# An antibody against a plasmid stabilization protein, side chain by side chain

Picture a lysine on a helix, its charged tip met by aspartates and a serine from an antibody loop. That was the most distinctive residue of our site, on a plasmid stabilization protein from Verrucomicrobiota. Every structure and every effect on binding here was computed, and none was measured.

The target: MTREVRLSAQVIAFAKRLAPEPRRALKQGLKGLQQERGDIRALEANLSGYYRLRVGRHRIIFSYGADGAIDAVFIEERQLVYELFEAQFIKRLKS

The starting antibody Fv: VH: EVQLVESGGGLVQPGRSLRLSCAASGFTFDIYGMHWARQVPGKGLEWVSGIDQLDDSTEYADSVKGRFAMSRDNAKNSLYLEMNSLRTEDTALYYCAKRPGGLITDSYSYMDVWGQGTTVTVSS VL: DIQMTQSPSSLSASVGDRVTITCRASQSIDKRLSWYQQKPGKAPKLLINSGKNLQSGVPPWFSGSGSGTDFTLTISSLQPEDFATYYCQQSNNERPTFGQGTKVEIK

Antibody residues carry HC or LC, for heavy or light chain, and are numbered sequentially along each chain; residues without a chain label belong to the target. Our lysine was Lys27, met by HC Asp52, Asp55 and Ser57 of CDR-H2. CDR-H1 reached Ile12 and Lys16, while CDR-H3 lay along the strand holding Val5 and Leu7 and touched the helix at Leu30 and Lys31.

## 1. HC L54Y and G102Q

HC Leu54 rested against Leu7, Ile12 and Lys27, and HC Gly102 made a backbone hydrogen bond with Leu7. Applied to the starting design, these substitutions were predicted to disfavor binding. No reliable pose emerged, so contacts could not tell us why, and we kept the original.

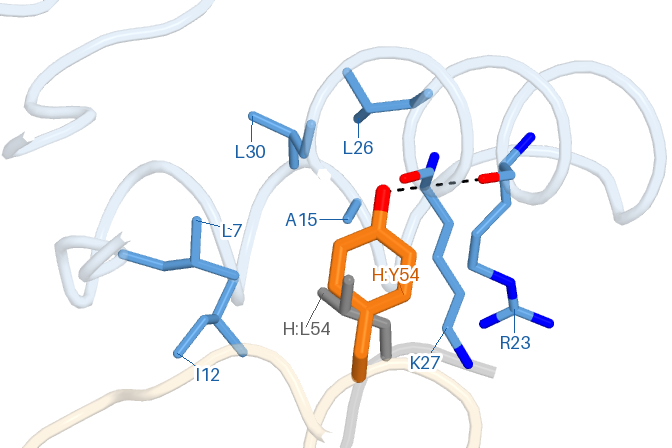
HC L54Y near Leu7, Ile12 and Lys27, with the old side chain gray, the new one orange and target residues blue. Throughout, dashed lines are the polar contacts of just the one model drawn; some don't hold up in repeat predictions, and the text doesn't count them.

## 2. HC I31L, G102Q and I104L

HC Ile31 touched Ile12, HC Gly102 bonded to Leu7, and HC Ile104 lay against Val5, Leu7, Leu30 and Lys31. It would seem that this trio left predicted affinity higher, and it became the best design so far.

HC Leu31 added Ala9, and HC Gln102 kept the backbone bond while reaching Ile12. HC Leu104 gained a backbone hydrogen bond with Val5. Better pairing with the target's strand may have helped, though no substitution could claim the credit alone.

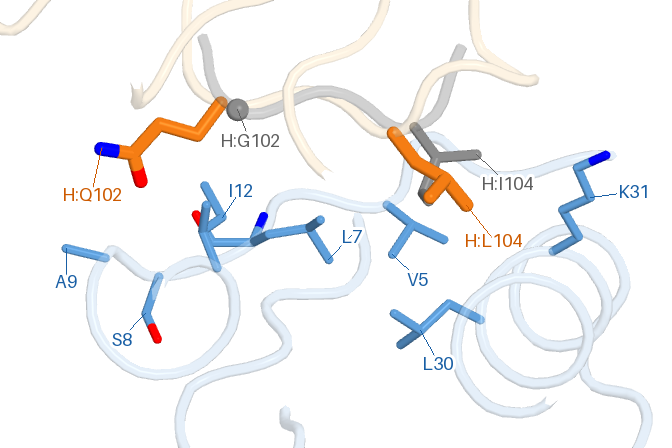
HC I104L and G102Q beside Val5, Leu7, Ile12, Leu30 and Lys31.

## 3. HC P100L and D106L

HC Pro100 had no lasting target contact, while HC Asp106 formed a salt bridge with Lys31. These substitutions, compared with the best design so far, produced tighter predicted binding, and both were carried forward.

Neither leucine held on to the target. Instead HC Thr105 settled against Lys31, and HC Leu54 moved from Leu7 and Ile12 to Ala15. Perhaps CDR-H3 sat more comfortably, but the contacts did not explain the gain.

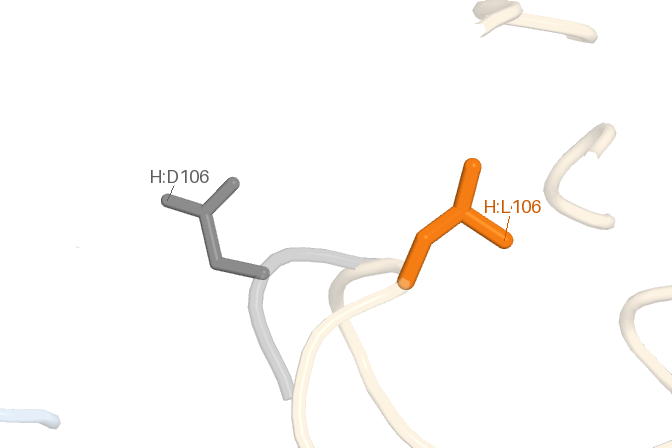
HC D106L, with the old binder laid onto the new pose and no target residue near enough to draw.

## 4. HC L54F, L104M and Y108N

HC Leu54 now touched Ala15 and Lys27, HC Leu104 filled the patch of Val5, Leu7, Leu30 and Lys31, and HC Tyr108 lay on Glu4. With this variant, the modelled antibody bound more loosely, so we left it behind.

Yet HC Phe54 spread to Leu7, Arg23, Leu26 and Leu30, HC Met104 added Gln34, and HC Asn108 still touched Glu4. Broader contact was no guarantee, and the cause stayed unclear.

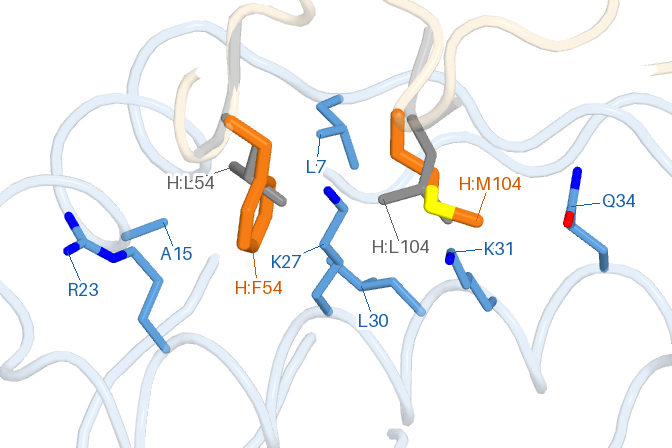
HC L104M and L54F among Leu7, Arg23, Lys27, Leu30 and Lys31.

## 5. HC D30S, D55Y and L103P

HC Asp30 and Asp55 formed salt bridges with Lys16 and Lys27, respectively, and HC Leu103 touched Arg6. Applied to the best design so far, the substitutions strongly disfavored predicted binding and were dropped.

HC Tyr55 lay against Arg23 and Lys27, and HC Pro103 touched Glu4. But both salt bridges vanished, as did the one from HC Asp52. Stripping charge partners from the target's lysines was probably costly.

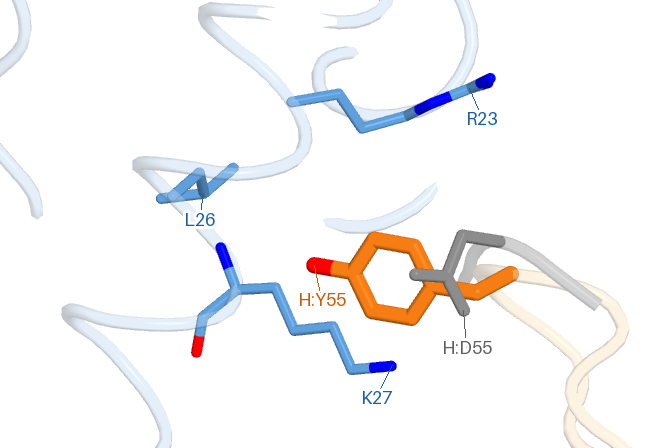
HC D55Y beside Arg23, Leu26 and Lys27.

## 6. HC D30E and D55E

Here the same aspartates, paired with Lys16 and Lys27, each grew by one methylene. It would seem that this left predicted affinity far lower, and the aspartates stayed.

There was no trustworthy pose to inspect. Since the charges were unchanged, reach may have mattered at one or both positions.

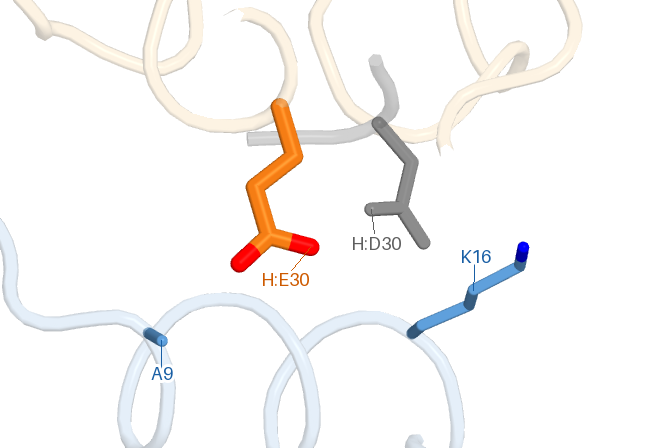
HC D30E near Ala9 and Lys16.

## 7. HC L104Q and Y108R, LC R32H

HC Leu104 bonded to the backbone of Val5, HC Tyr108 lay on Glu4, and LC Arg32 bonded to the backbone of Thr2. Against the best design so far, this variant produced much looser predicted binding and was discarded.

The pose shifted. HC Gln104 left its patch and took over the Leu7 backbone bond from HC Gln102. HC Arg108 only grazed the target, and LC His32 touched Glu4. A polar side chain plausibly suited that largely hydrophobic patch poorly.

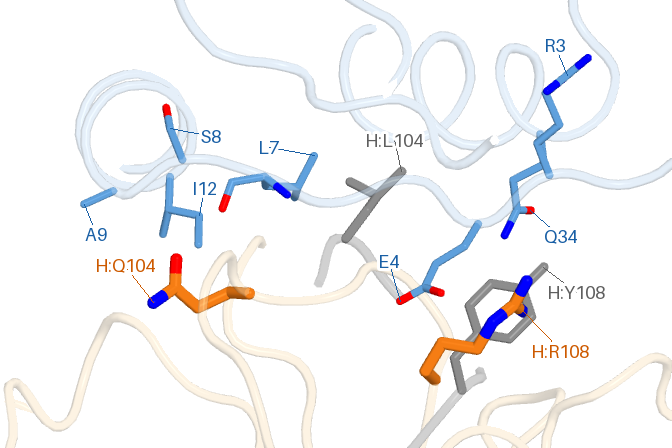
HC L104Q and Y108R near Glu4, Leu7 and Ile12, with the old binder laid onto the new pose.

## 8. HC T105A and Y108I, LC R32K

HC Thr105 touched Lys31, while HC Tyr108 and LC Arg32 held Glu4 and Thr2. Once these substitutions were in, the modelled antibody bound far more loosely, and none was kept.

HC Ile108 and LC Lys32 retained those partners, but HC Ala105 lost Lys31. Elsewhere, HC Gln102 lost its backbone pairing with Leu7, so the damage may have spread along the loop.

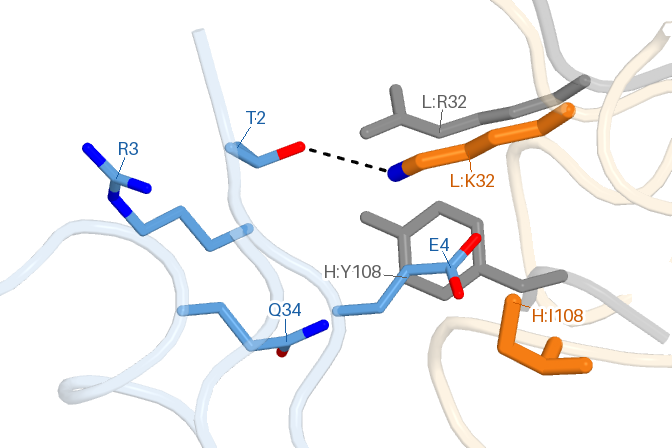
HC Y108I and LC R32K beside Thr2, Arg3 and Glu4.

## 9. HC L54Y, S57K and L104P

HC Leu54 touched Ala15 and Lys27, HC Ser57 hydrogen-bonded to Lys27, and HC Leu104 paired with Val5. Applied together, the substitutions heavily disfavored predicted binding and were set aside.

No convincing pose formed. Chemistry offered suspects: proline has no backbone NH to donate, and a new lysine could repel Lys27.

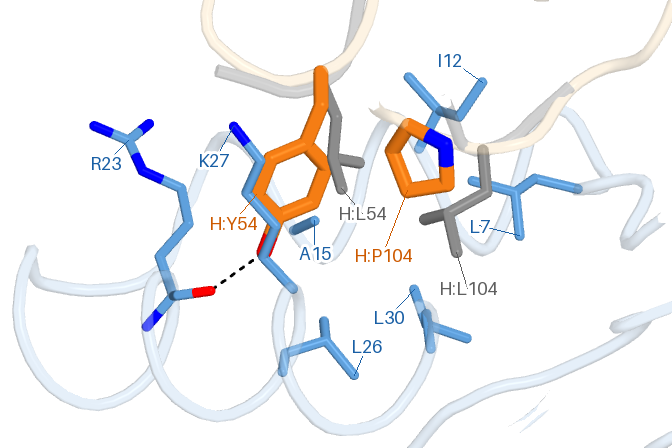
HC L54Y and L104P near Leu7, Arg23, Lys27 and Leu30.

## 10. HC Q53E, Q102F and L104I

HC Gln53 and Gln102 both touched Ile12, and HC Gln102 and Leu104 bonded to the target's strand. It would seem that this combination left computed affinity much lower, so it went no further.

HC Glu53 and Phe102 merely brushed the target, and HC Ile104 kept only Leu7. Losing the strand bonds probably outweighed a new salt bridge from LC Glu94 to Lys31.

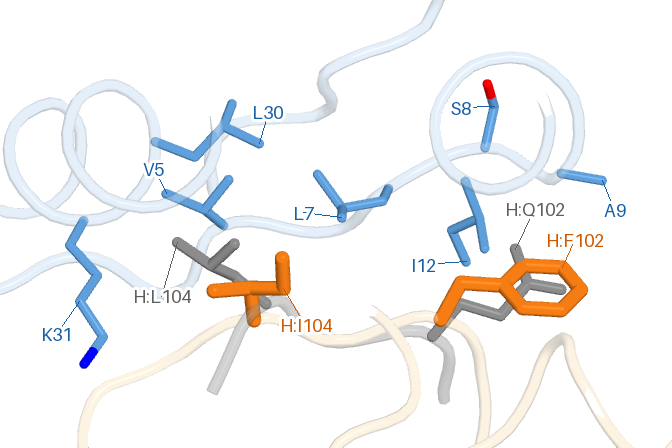
HC L104I and Q102F near Val5, Leu7 and Ile12.

## 11. HC D55S and L104I

HC Asp55 was paired with Lys27, and HC Leu104 with Val5. Compared with the best design so far, the variant produced far looser predicted binding and was not retained.

The pose was too uncertain to read. Serine removed a charge partner for Lys27, and isoleucine had not made the Val5 backbone bond in any pose so far; either could have contributed.

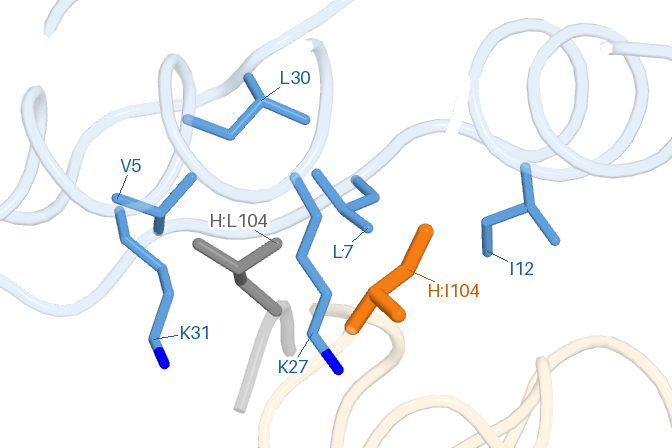
HC L104I, laid onto the earlier design's pose, near Val5, Leu7 and Leu30.

## 12. HC Q53K, L103W and L104A

HC Gln53 touched Ile12, HC Leu103 touched Arg6, and HC Leu104 occupied the hydrophobic patch. With these substitutions, the antibody was expected to bind much more loosely, and we moved on without them.

Again there was no dependable pose. Alanine may have underfilled the patch, and lysine added positive charge facing an already basic surface.

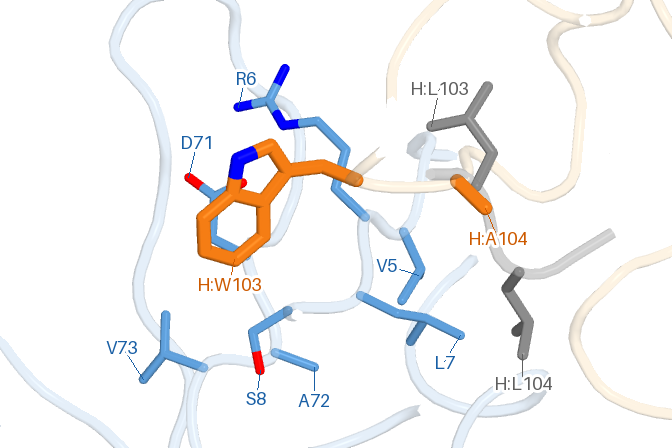
HC L103W and L104A, laid onto the earlier design's pose, beside Val5, Arg6 and Leu7.

## 13. HC Q102F and L104E

HC Gln102 and Leu104 held the strand at Leu7 and Val5. Applied to the best design so far, this pair sharply disfavored predicted binding and was dropped.

Without a credible pose, we could only infer that burying a carboxylate among Val5, Leu7 and Leu30 would be expensive.

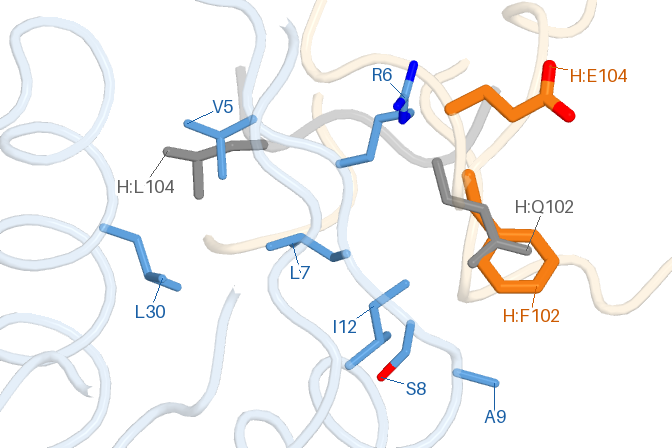
HC L104E and Q102F, laid onto the earlier design's pose, near Val5, Leu7, Ile12 and Leu30.

## 14. HC Q102H, T105F and Y108F

HC Gln102 bonded to Leu7, HC Thr105 touched Lys31, and HC Tyr108 touched Glu4. It would seem that these substitutions left predicted affinity lower, so the best design so far stood.

HC Phe105 found Lys27 and Leu30, and HC Phe108 moved to Thr2. HC His102 lost steady contact, and the missing Leu7 bonds were a likely cost.

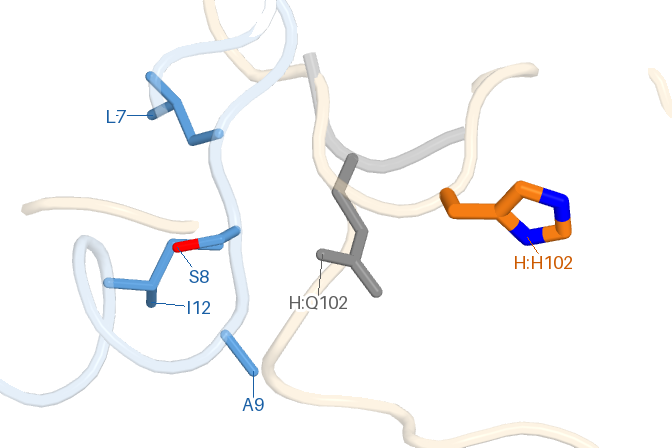
HC Q102H near Leu7, Ala9 and Ile12.

## 15. HC L103Y, L104F and Y108L

HC Leu103 touched Arg6, HC Leu104 sat in its patch, and HC Tyr108 lay on Glu4. This variant, set against the best design so far, produced looser modelled binding and was not kept.

HC Tyr103 added Glu4, which HC Leu108 also touched. HC Phe104 kept the Val5 bond and reached Lys27 and Gln34. HC Thr105 lost Lys31, but the contacts gave no clear explanation.

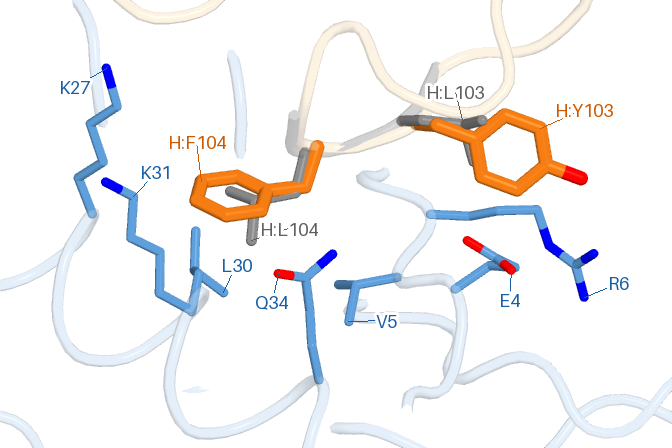
HC L104F and L103Y among Glu4, Val5, Arg6, Leu30 and Lys31.

## 16. HC L104Y and Y108S, LC K31R

HC Leu104 and Tyr108 held the patch and Glu4, while LC Lys31 had no steady partner. Once the substitutions were made, the antibody was predicted to bind more loosely, and they were left out.

HC Tyr104 kept its backbone bond, but its side chain lay only against Leu7 and Lys27. HC Ser108 hardly reached Glu4, and LC Arg31 found no partner. Thinner packing was a plausible cause.

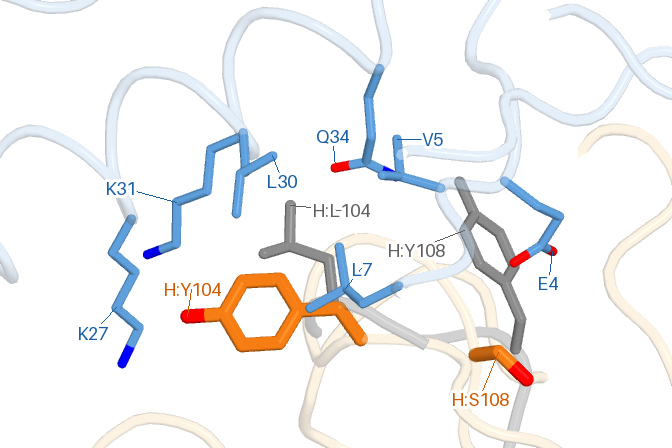
HC L104Y and Y108S near Glu4, Leu7, Lys27 and Leu30.

## 17. HC L54Y, R99N and L103N

HC Leu54 touched Ala15 and Lys27, HC Arg99 had no steady contact, and HC Leu103 touched Arg6. Applied to the best design so far, these substitutions favored predicted binding and were adopted.

HC Tyr54 lay against Leu7, Ala15, Arg23 and Lys27 and hydrogen-bonded to the backbones of the last two, which a phenylalanine side chain cannot do. HC Asn103 hydrogen-bonded to Glu4. HC Asn99 stayed out of contact, though shedding positive charge may have helped. Remember that HC L54Y also appeared in variants 1 and 9, so its value probably depended on its company.

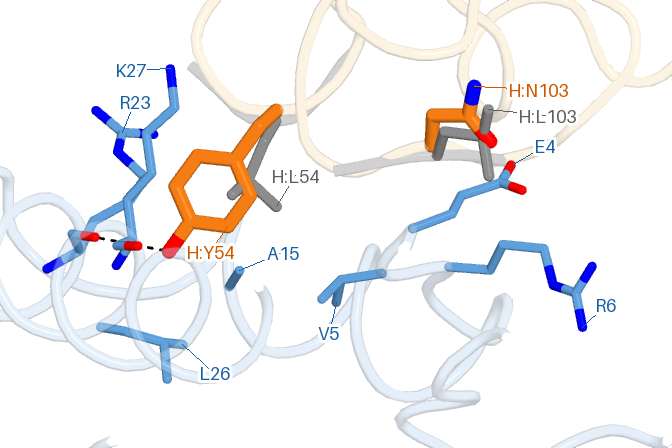
HC L54Y and L103N beside Glu4, Ala15, Arg23 and Lys27.

## What this target wants

Variant 17 was the best overall, with a confidently modelled interface and far better predicted binding than the start.

Its sequence: VH: EVQLVESGGGLVQPGRSLRLSCAASGFTFDLYGMHWARQVPGKGLEWVSGIDQYDDSTEYADSVKGRFAMSRDNAKNSLYLEMNSLRTEDTALYYCAKNLGQNLTLSYSYMDVWGQGTTVTVSS VL: DIQMTQSPSSLSASVGDRVTITCRASQSIDKRLSWYQQKPGKAPKLLINSGKNLQSGVPPWFSGSGSGTDFTLTISSLQPEDFATYYCQQSNNERPTFGQGTKVEIK

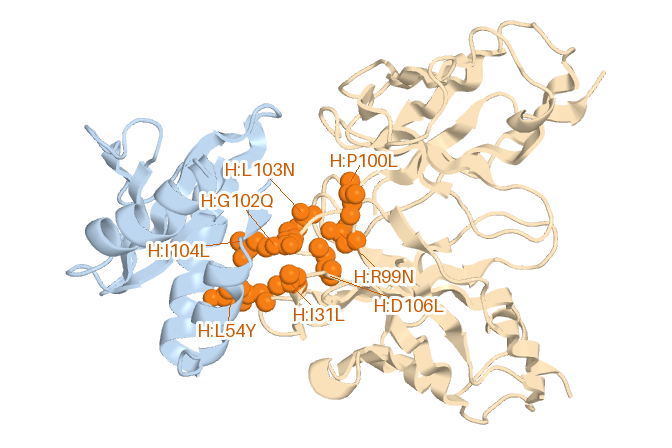
The final complex, with the target pale blue, the binder pale orange and side chains that differ from the start as orange spheres.

Substitutions always came in groups, so these preferences are inferences. The predictions favored a CDR-H3 paired with the target's strand, with glutamine at HC 102 bonding to Leu7 and leucine at HC 104 bonding to Val5 while filling the hydrophobic patch. They favored short acidic side chains facing the lysines: HC Asp30 at Lys16, and HC Asp52 and Asp55, alongside Ser57, at Lys27.

Around that core, the best model placed HC Leu31 on Ala9 and Ile12, HC Tyr54 against the helices, HC Thr105 on Lys31, HC Asn103 and Tyr108 at Glu4, and LC Arg32 at Thr2.

The predictions argued against combinations that removed or lengthened HC Asp30 and Asp55, put a ring at HC 102, or replaced HC Leu104, especially with a small, polar or beta-branched residue. The salt bridge to Lys31 appeared dispensable, and extra bulk was no sure gain even when it touched more of the target.